An exposed phenylalanine on a helix of the bacterial bleomycin resistance protein sits in the middle of the site this nanobody is modelled against. Small hydrophobic residues and an aspartate share its helix, and loops lie alongside.

Target sequence: MSKLVAARQVLAVKDLAVSVAFYRDGLGFSIDFASEDWCFLSRDGVQLMLGHCPNALPAAQIGDHAYFAYIEVEAVDDLHAELCARGLAALPPPEDKPWGMREFMLSTPDGHRIVFGQETDAA

Starting nanobody: EVQLVESGGGLVQPGGSLRLSCAASGFPIDNNSFIGWVRRAPGKGEELVAYLISPNIMTWYADSVKGRFTISADISKNTAYLQMNSLRVEDTAVYYCARLTADEDVKVVADYWGQGTLVTVSS

Computed backbone of the complex, before any changes:
Amino acid sequence: MSKLVAARQVLAVKDLAVSVAFYRDGLGFSIDFASEDWCFLSRDGVQLMLGHCPNALPAAQIGDHAYFAYIEVEAVDDLHAELCARGLAALPPPEDKPWGMREFMLSTPDGHRIVFGQETDAA
Amino acid sequence: EVQLVESGGGLVQPGGSLRLSCAASGFPIDNNSFIGWVRRAPGKGEELVAYLISPNIMTWYADSVKGRFTISADISKNTAYLQMNSLRVEDTAVYYCARLTADEDVKVVADYWGQGTLVTVSS
Repeated sequence: MSKLVAARQVLAVKDLAVSVAFYRDGLGFSIDFASEDWCFLSRDGVQLMLGHCPNALPAAQIGDHAYFAYIEVEAVDDLHAELCARGLAALPPPEDKPWGMREFMLSTPDGHRIVFGQETDAA
Repeated sequence: EVQLVESGGGLVQPGGSLRLSCAASGFPIDNNSFIGWVRRAPGKGEELVAYLISPNIMTWYADSVKGRFTISADISKNTAYLQMNSLRVEDTAVYYCARLTADEDVKVVADYWGQGTLVTVSS
């Protein structure tokens, strides 16, 4: 019986060196595999595959509802503080949302939008 | 043609400050630019001191300078800066502005260099 095992984000990036530095140094990911056109990164259970696409259209042109990732996190305020300490500029603070999540969003050098969210444990 | 021109080096006492400038031409600093400062002290190899990925996304610092040095850019002048505070004798080096990329091992390396500016920290 077939079984779906996992999903990984596959992201087109214009400059692999820029994006790898951002995810590794900025977001704390580790490099799992690298080649001329690919870099696979992970942090905890989150896995990314960056593909070098120098002629790709910027991801920011996708429009509304075009989050590239919603990443569930533990201790979202601690993550936000960590990312600020790593050097990310003007990172908006986490906010409680009506749908039961405390979350913040960032944009990557390629314009990918990532939301980090933690369930609010209102009793 | 890519050109990087450093200025602002000189002699300063321990505890003093200097501001280095790097005027860039042939590429914009304000996009997915990956630009930084590398220093070479006498008898030592190269040390990546600081870099930025666009002025509005991320900065990074080596542990040896974190909290003392600040990298920045002025987009309108296409110029990057390194503000060096609380200088120590061990900061004595030639400082090079560099446009950065990654090698096959995903290590940050320079693909274009300026001619360097000497910073001497001594009593």

All structures and binding effects here are computed, and none has been measured.

That phenylalanine is target Phe22, and the nanobody starts with Ile53, Ile57 and Met58 of CDR2 gathered around it. CDR1 and CDR3 touch other parts of the same helix. Each candidate makes substitutions in the current lead, the best nanobody so far.

## Candidate 1: Y51V and T101N

Binder Tyr51 in CDR2 rests on target Ala21 and hydrogen-bonds to Asp25, while Thr101 in CDR3 only grazes target Ala17. With Y51V and T101N, computed binding goes down sharply. No reliable bound structure emerges. Valine cannot make tyrosine's hydrogen bond, which is a plausible cause, but the effects of the two substitutions cannot be separated.

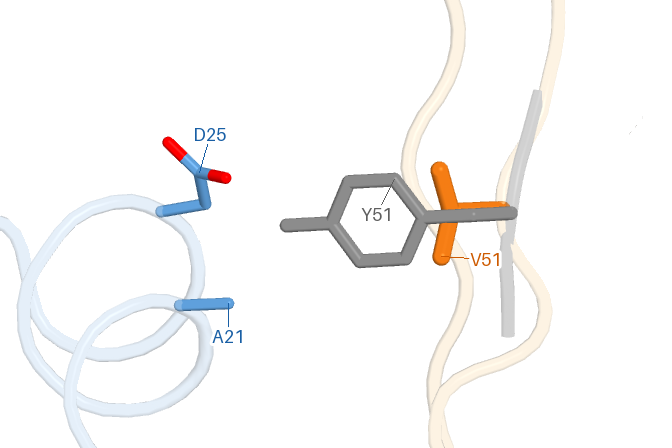
Y51V is overlaid on the earlier pose, with the old side chain gray, the new one orange, and target Ala21 and Asp25 blue. The close-ups each come from a single predicted structure, whose polar contacts are dashed; the description keeps to bonds found in a majority of the models.

## Candidate 2: I53M and I57Y

I53M and I57Y replace CDR2 isoleucines that both touch target Phe22 and Pro109. Ile53 also meets target Val18 and Ala21, and Ile57 shares a backbone hydrogen bond with target Ala89. The pair is expected to hurt badly, and the nanobody can no longer be placed with confidence. Flexible methionine, bulky tyrosine or both may fit poorly where compact, branched side chains sat.

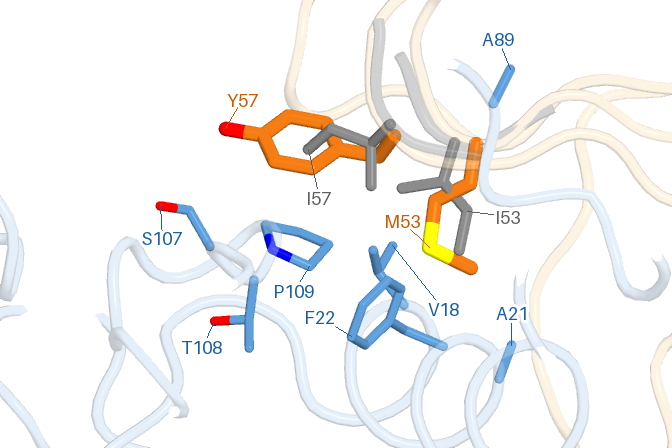
I53M and I57Y are shown with target residues including Val18, Ala21, Phe22 and Pro109.

## Candidate 3: M58N

Binder Met58 lies between the target's helix and a loop, against Phe22, Asp25, Gly26 and Leu88. Predicted binding is greatly reduced by M58N. There is no trustworthy pose to inspect, but a short polar amide probably covers this surface poorly and is costly to take out of water.

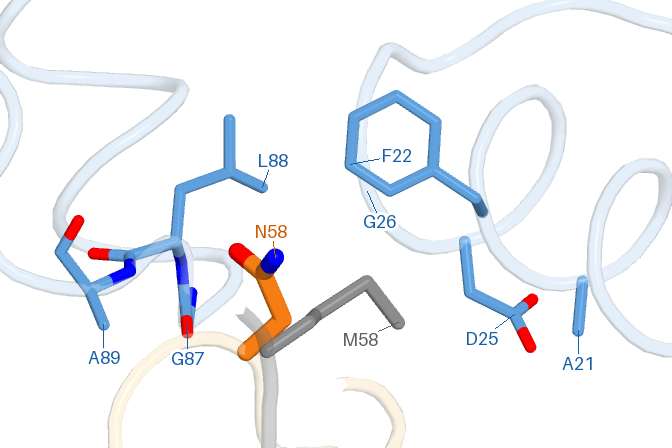
M58N is overlaid on the earlier pose near target Phe22, Asp25, Gly26 and Leu88.

## Candidate 4: M58F

M58F puts an aromatic ring where the same methionine meets target Phe22, Asp25, Gly26 and Leu88. Computed binding goes up, and this becomes the current lead. Phe58 keeps those neighbours and adds target Arg86 and Gly87. A flat ring likely suits the spot because glycines leave their backbone open to close packing.

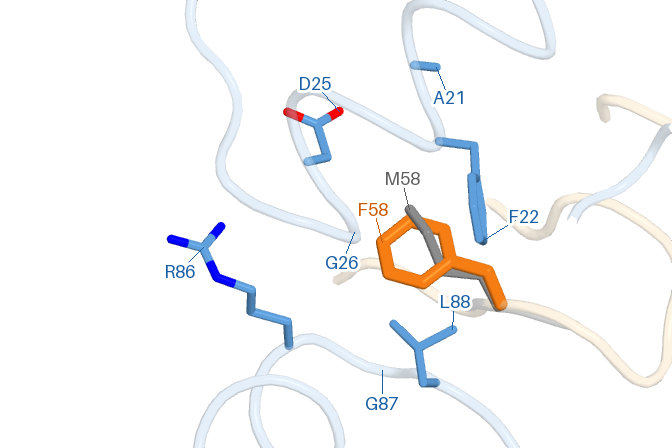
M58F is shown among target Phe22, Asp25, Gly26, Arg86, Gly87 and Leu88.

## Candidate 5: A102L

In CDR3, A102L enlarges an alanine that touches only target Ala17. It is expected to enhance affinity greatly and is carried forward. Leu102 spans target Ala17 and Val20, probably burying hydrophobic surface that alanine cannot reach. That apparently outweighs the packing lost between binder Trp60 and target Asp25, and between binder Val106 and target Val20.

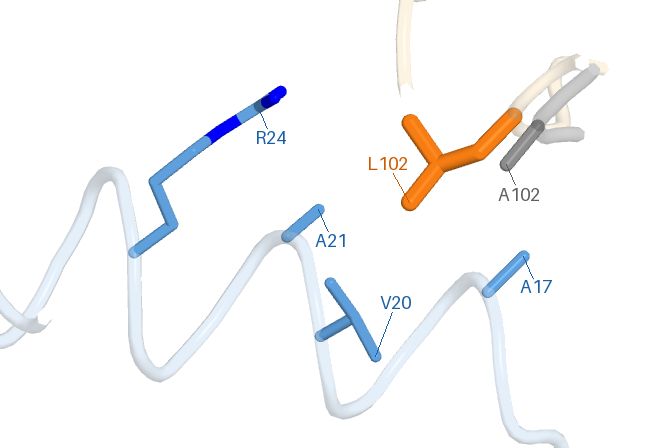
A102L is shown beside target Ala17, Val20, Ala21 and Arg24.

## Candidate 6: Y51I

In the current lead, Tyr51 still hydrogen-bonds to target Asp25. Y51I, made alone, is computed to be highly unfavorable. Ile51 makes no lasting contact with the target, suggesting that this position needs tyrosine's reach and hydroxyl. Losing the tyrosine could therefore be enough to explain candidate 1.

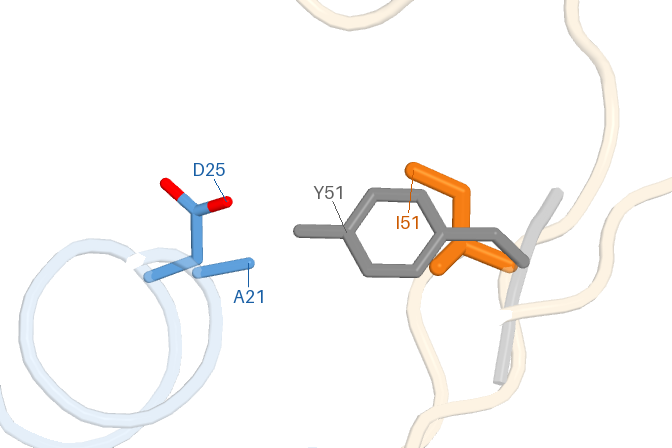
Y51I is shown with target Ala21 and Asp25.

## Candidate 7: D105S

D105S removes a negative charge from a CDR3 position with no stable target contact. Predicted binding is essentially unchanged, and the current lead keeps its aspartate. Serine does not engage the target either, so the charge here seems to matter little.

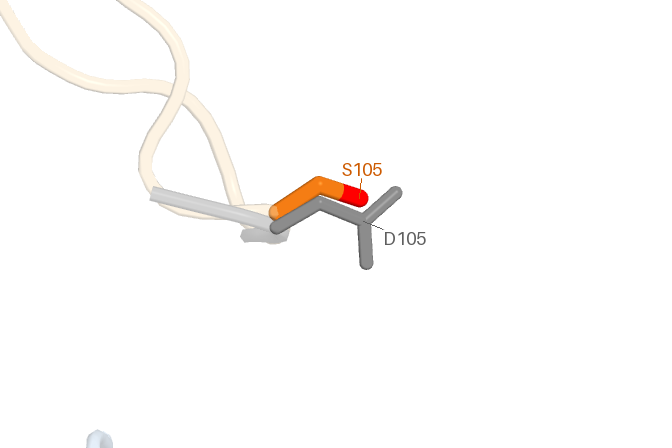
D105S is shown with no target residue close enough to draw.

## Candidate 8: Y51V and I53W

Y51V removes the binder's hydrogen bond to target Asp25, and I53W enlarges the residue lying against target Ala21 and Phe22. Together they are expected to reduce affinity severely. The modelling settles on no convincing complex. Tryptophan may crowd the helix, but losing Tyr51 is already predicted to be costly, so its share is unknown.

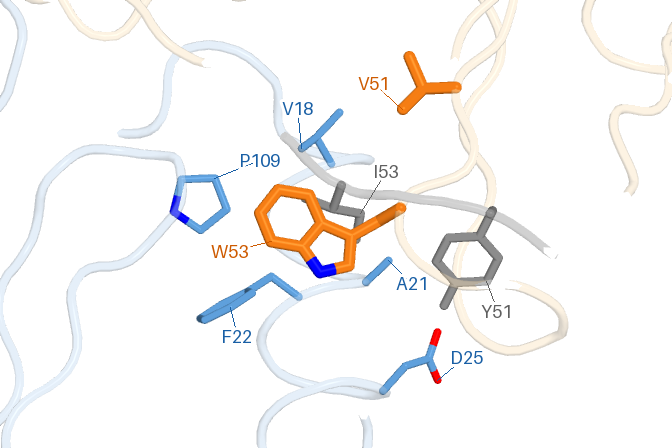
Y51V and I53W are shown with target Val18, Ala21, Phe22, Asp25 and Pro109.

## Candidate 9: F58S

F58S replaces the binder ring that bridges target Phe22, Asp25 and Gly26 to Arg86, Gly87 and Leu88. Computed binding drops steeply. Ser58 retains only Phe22, and a hydrogen bond gained from binder Thr59 to the backbone of target Gly87 does not compensate. As with asparagine, a small polar side chain seems unable to fill this space.

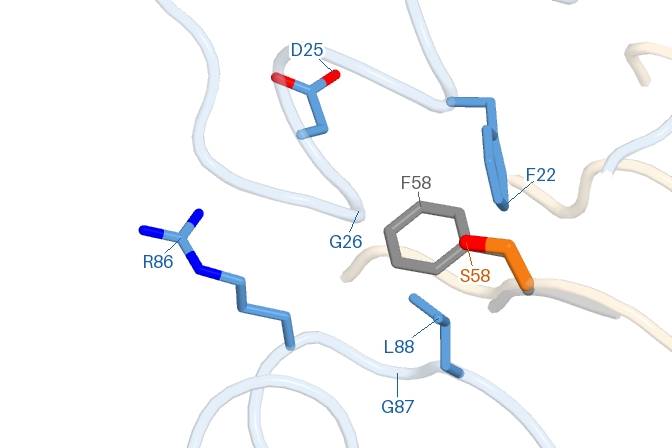
F58S is shown with target Phe22, Asp25, Gly26 and Arg86 through Leu88.

## Candidate 10: S33T

Ser33 in CDR1 just brushes target Val18, and S33T adds a methyl group to it. The substitution is computed to be about neutral and is not kept. Thr33 has no persistent target contact, consistent with a position on the margin of the interface.

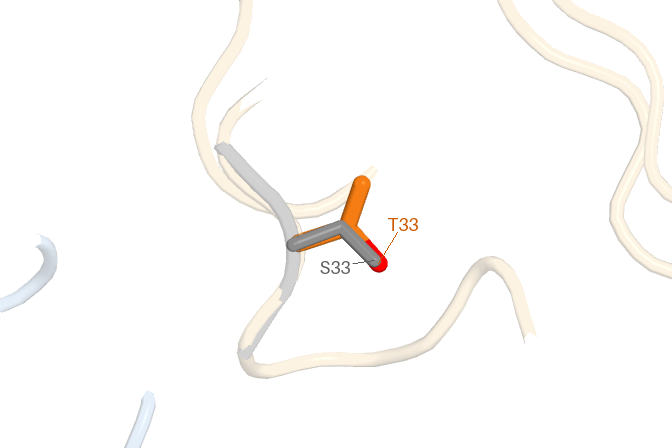
S33T is shown without target residues, as none lies near enough.

## Candidate 11: L102F

L102F offers a larger side chain where binder Leu102 covers target Ala17 and Val20. Predicted binding is reduced, so leucine stays. The ring adds target Ala21 and Arg24, and binder Tyr51 gains packing against Ala21, but binder Ile53 and Phe58 both lose target Phe22. The extra bulk may shift how the nanobody sits.

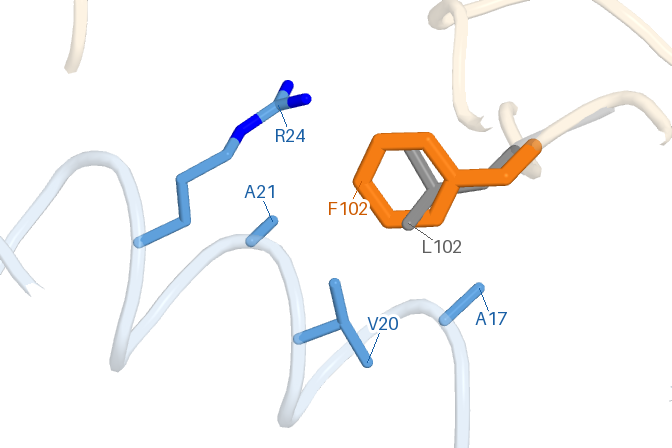
L102F is shown against target Ala17, Val20, Ala21 and Arg24.

## Candidate 12: N31S and S54G

Asn31 in CDR1 and Ser54 in CDR2 each make only glancing contact with target Pro109. With N31S and S54G, predicted binding is improved, and both enter the current lead. Ser31 hydrogen-bonds to the backbone of Pro109, binder Asn32 now rests against that proline, and Gly54 has no consistent contact. Smaller residues may let the loops settle closer, though neither substitution can be credited alone.

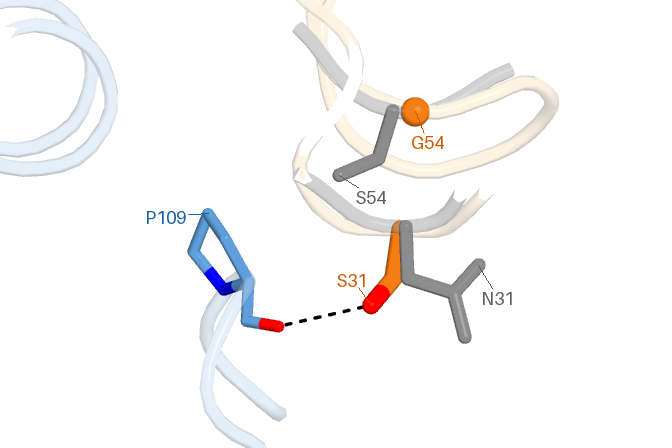
N31S and S54G are shown around target Pro109.

## Candidate 13: I57Y

Binder Ile57 touches target Phe22 and Pro109 and pairs its backbone with that of Ala89. On its own, I57Y is expected to hurt. Tyr57 lies against target Ser107, Thr108 and Pro109, giving up Phe22 and the backbone bond, while binder Asn32 loses its packing on Pro109. The ring is probably too long for isoleucine's niche.

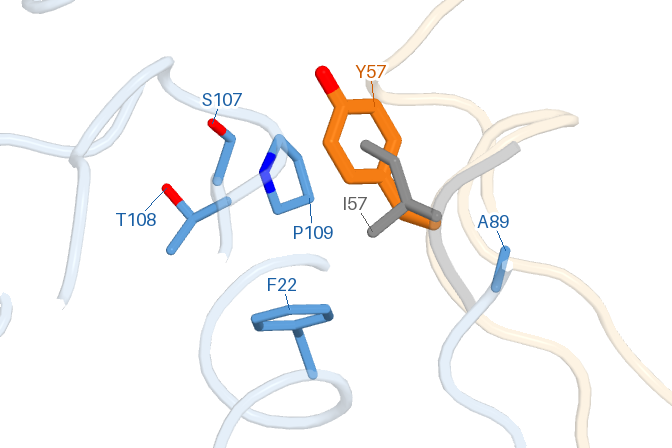
I57Y is shown with target Phe22, Ala89, Ser107, Thr108 and Pro109.

## Candidate 14: N56G

N56G removes a CDR2 side chain at a position that only skims target Ala89. Computed binding stays about level, and the current lead is retained. Gly56 skims the same residue, suggesting that the asparagine contributes little. Binder Ile57 loses contact with target Pro109 at no evident net cost.

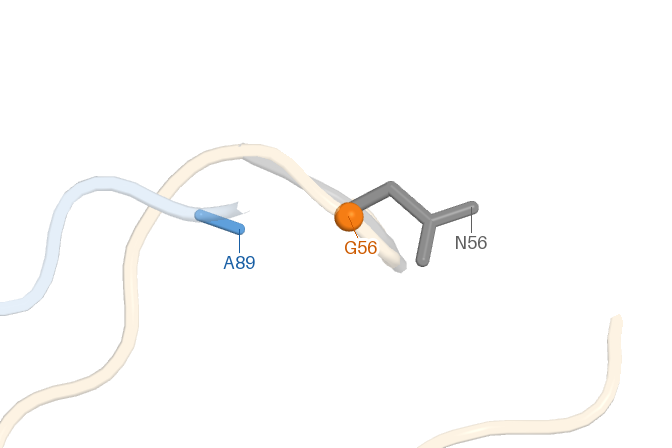
N56G is shown next to target Ala89.

## Candidate 15: F58S

F58S is now made in the lead carrying Ser31 and Gly54, where Phe58 contacts target Asp25, Gly26, Arg86, Gly87 and Leu88. It is computed to be strongly unfavorable here too. Serine reaches only Leu88, and the changes near target Pro109 apparently cannot replace the ring's packing.

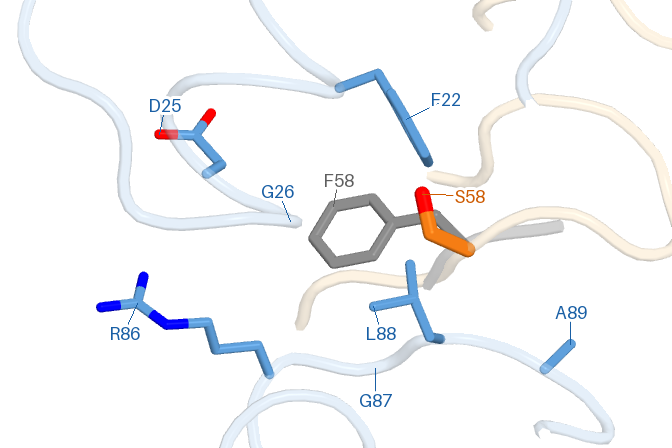
F58S is shown with target Phe22, Asp25, Gly26 and Arg86 through Ala89.

## Candidate 16: L102F

L102F also returns in this newer background, where leucine still sits on target Ala17 and Val20. Computed binding goes down. Phenylalanine again adds target Ala21 and Arg24, but nothing is lost elsewhere, so the contacts alone do not explain the result. A rigid ring fitting the helix less comfortably than leucine would account for both attempts.

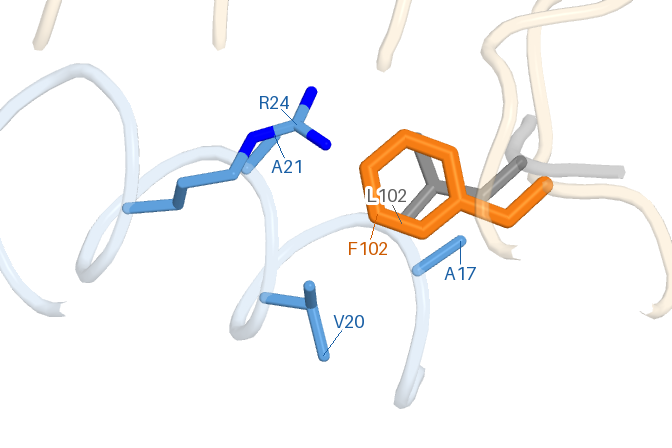
L102F is shown alongside target Ala17, Val20, Ala21 and Arg24.

## Candidate 17: F34Y and I53F

F34Y adds a hydroxyl to the CDR1 ring on target Val18 and Ala21, while I53F replaces the isoleucine on target Ala21, Phe22 and Pro109. Predicted binding is much reduced, with no dependable pose. A buried hydroxyl or crowding around Ala21 could be responsible, and the pair leaves that open.

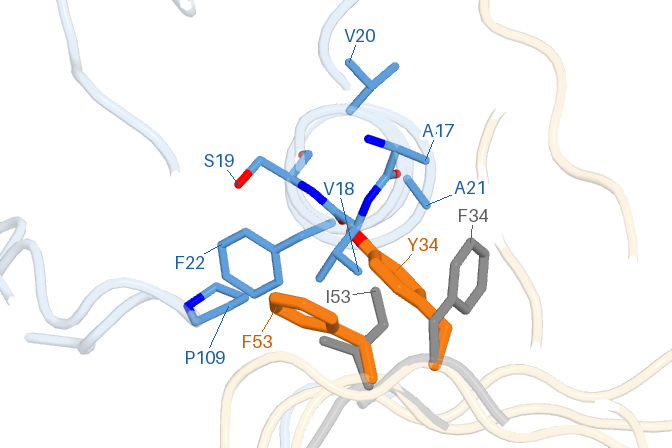
F34Y and I53F are overlaid on the earlier pose with target Ala17 through Phe22 and Pro109.

## Candidate 18: S31N and T59A

S31N reverts the binder serine that hydrogen-bonds to target Pro109, and T59A trims a CDR2 residue whose backbone pairs with target Gly87. Predicted binding is roughly unchanged, and neither is adopted. Ala59 keeps the backbone bond, which needs no particular side chain. Asn31 hardly reaches Pro109, hinting that Gly54 matters in candidate 12, although T59A could be masking a loss.

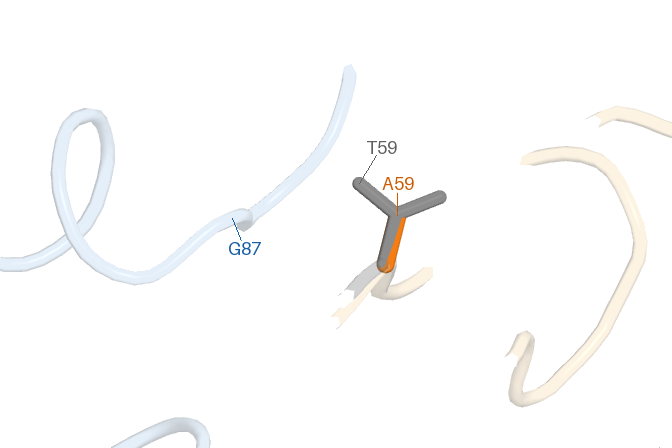
T59A is shown with target Gly87.

## The best design and what the target wants

Candidate 12 is the best overall. It carries N31S, S54G, M58F and A102L, with a confidently modelled interface and predicted binding greatly improved over the start.

Final nanobody: EVQLVESGGGLVQPGGSLRLSCAASGFPIDSNSFIGWVRRAPGKGEELVAYLIGPNIFTWYADSVKGRFTISADISKNTAYLQMNSLRVEDTAVYYCARLTLDEDVKVVADYWGQGTLVTVSS

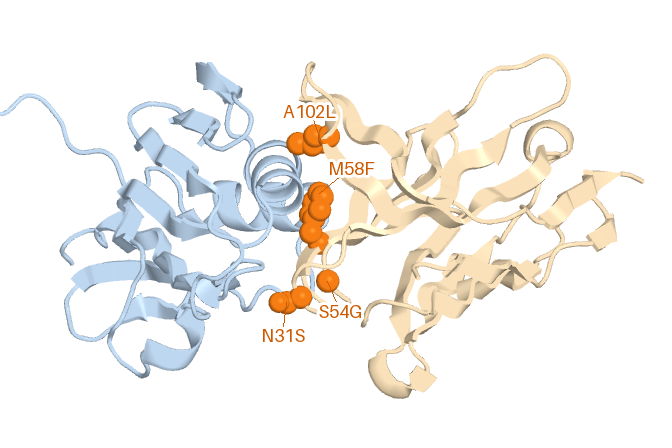
The final complex has the target in pale blue and the binder in pale orange, with side chains that differ from the start as orange spheres.

The predictions favor a binder that covers the target helix with well-fitted hydrophobic side chains. At binder position 58, phenylalanine bridges from the helix to target Arg86, Gly87 and Leu88 and outranks methionine, while serine and asparagine fare far worse. At position 102, leucine over target Ala17 and Val20 is preferred to both alanine and phenylalanine, so touching more residues is no guarantee of a gain.

They also favor keeping binder Tyr51 for its hydrogen bond to target Asp25, and Ile57 against target Phe22 and Pro109. Binder Phe34 and Ile53 look worth preserving, although they are only changed in paired substitutions. Backbone hydrogen bonds from binder positions 57 and 59 to target Ala89 and Gly87 align CDR2, and the small Ser31 and Gly54 are favored as a pair near target Pro109.

Peripheral binder positions 33, 56 and 105 tolerate the substitutions tried. The changes to avoid, by these predictions, are shortening Tyr51, putting a small polar residue at 58, and placing aromatic bulk at 57 or 102.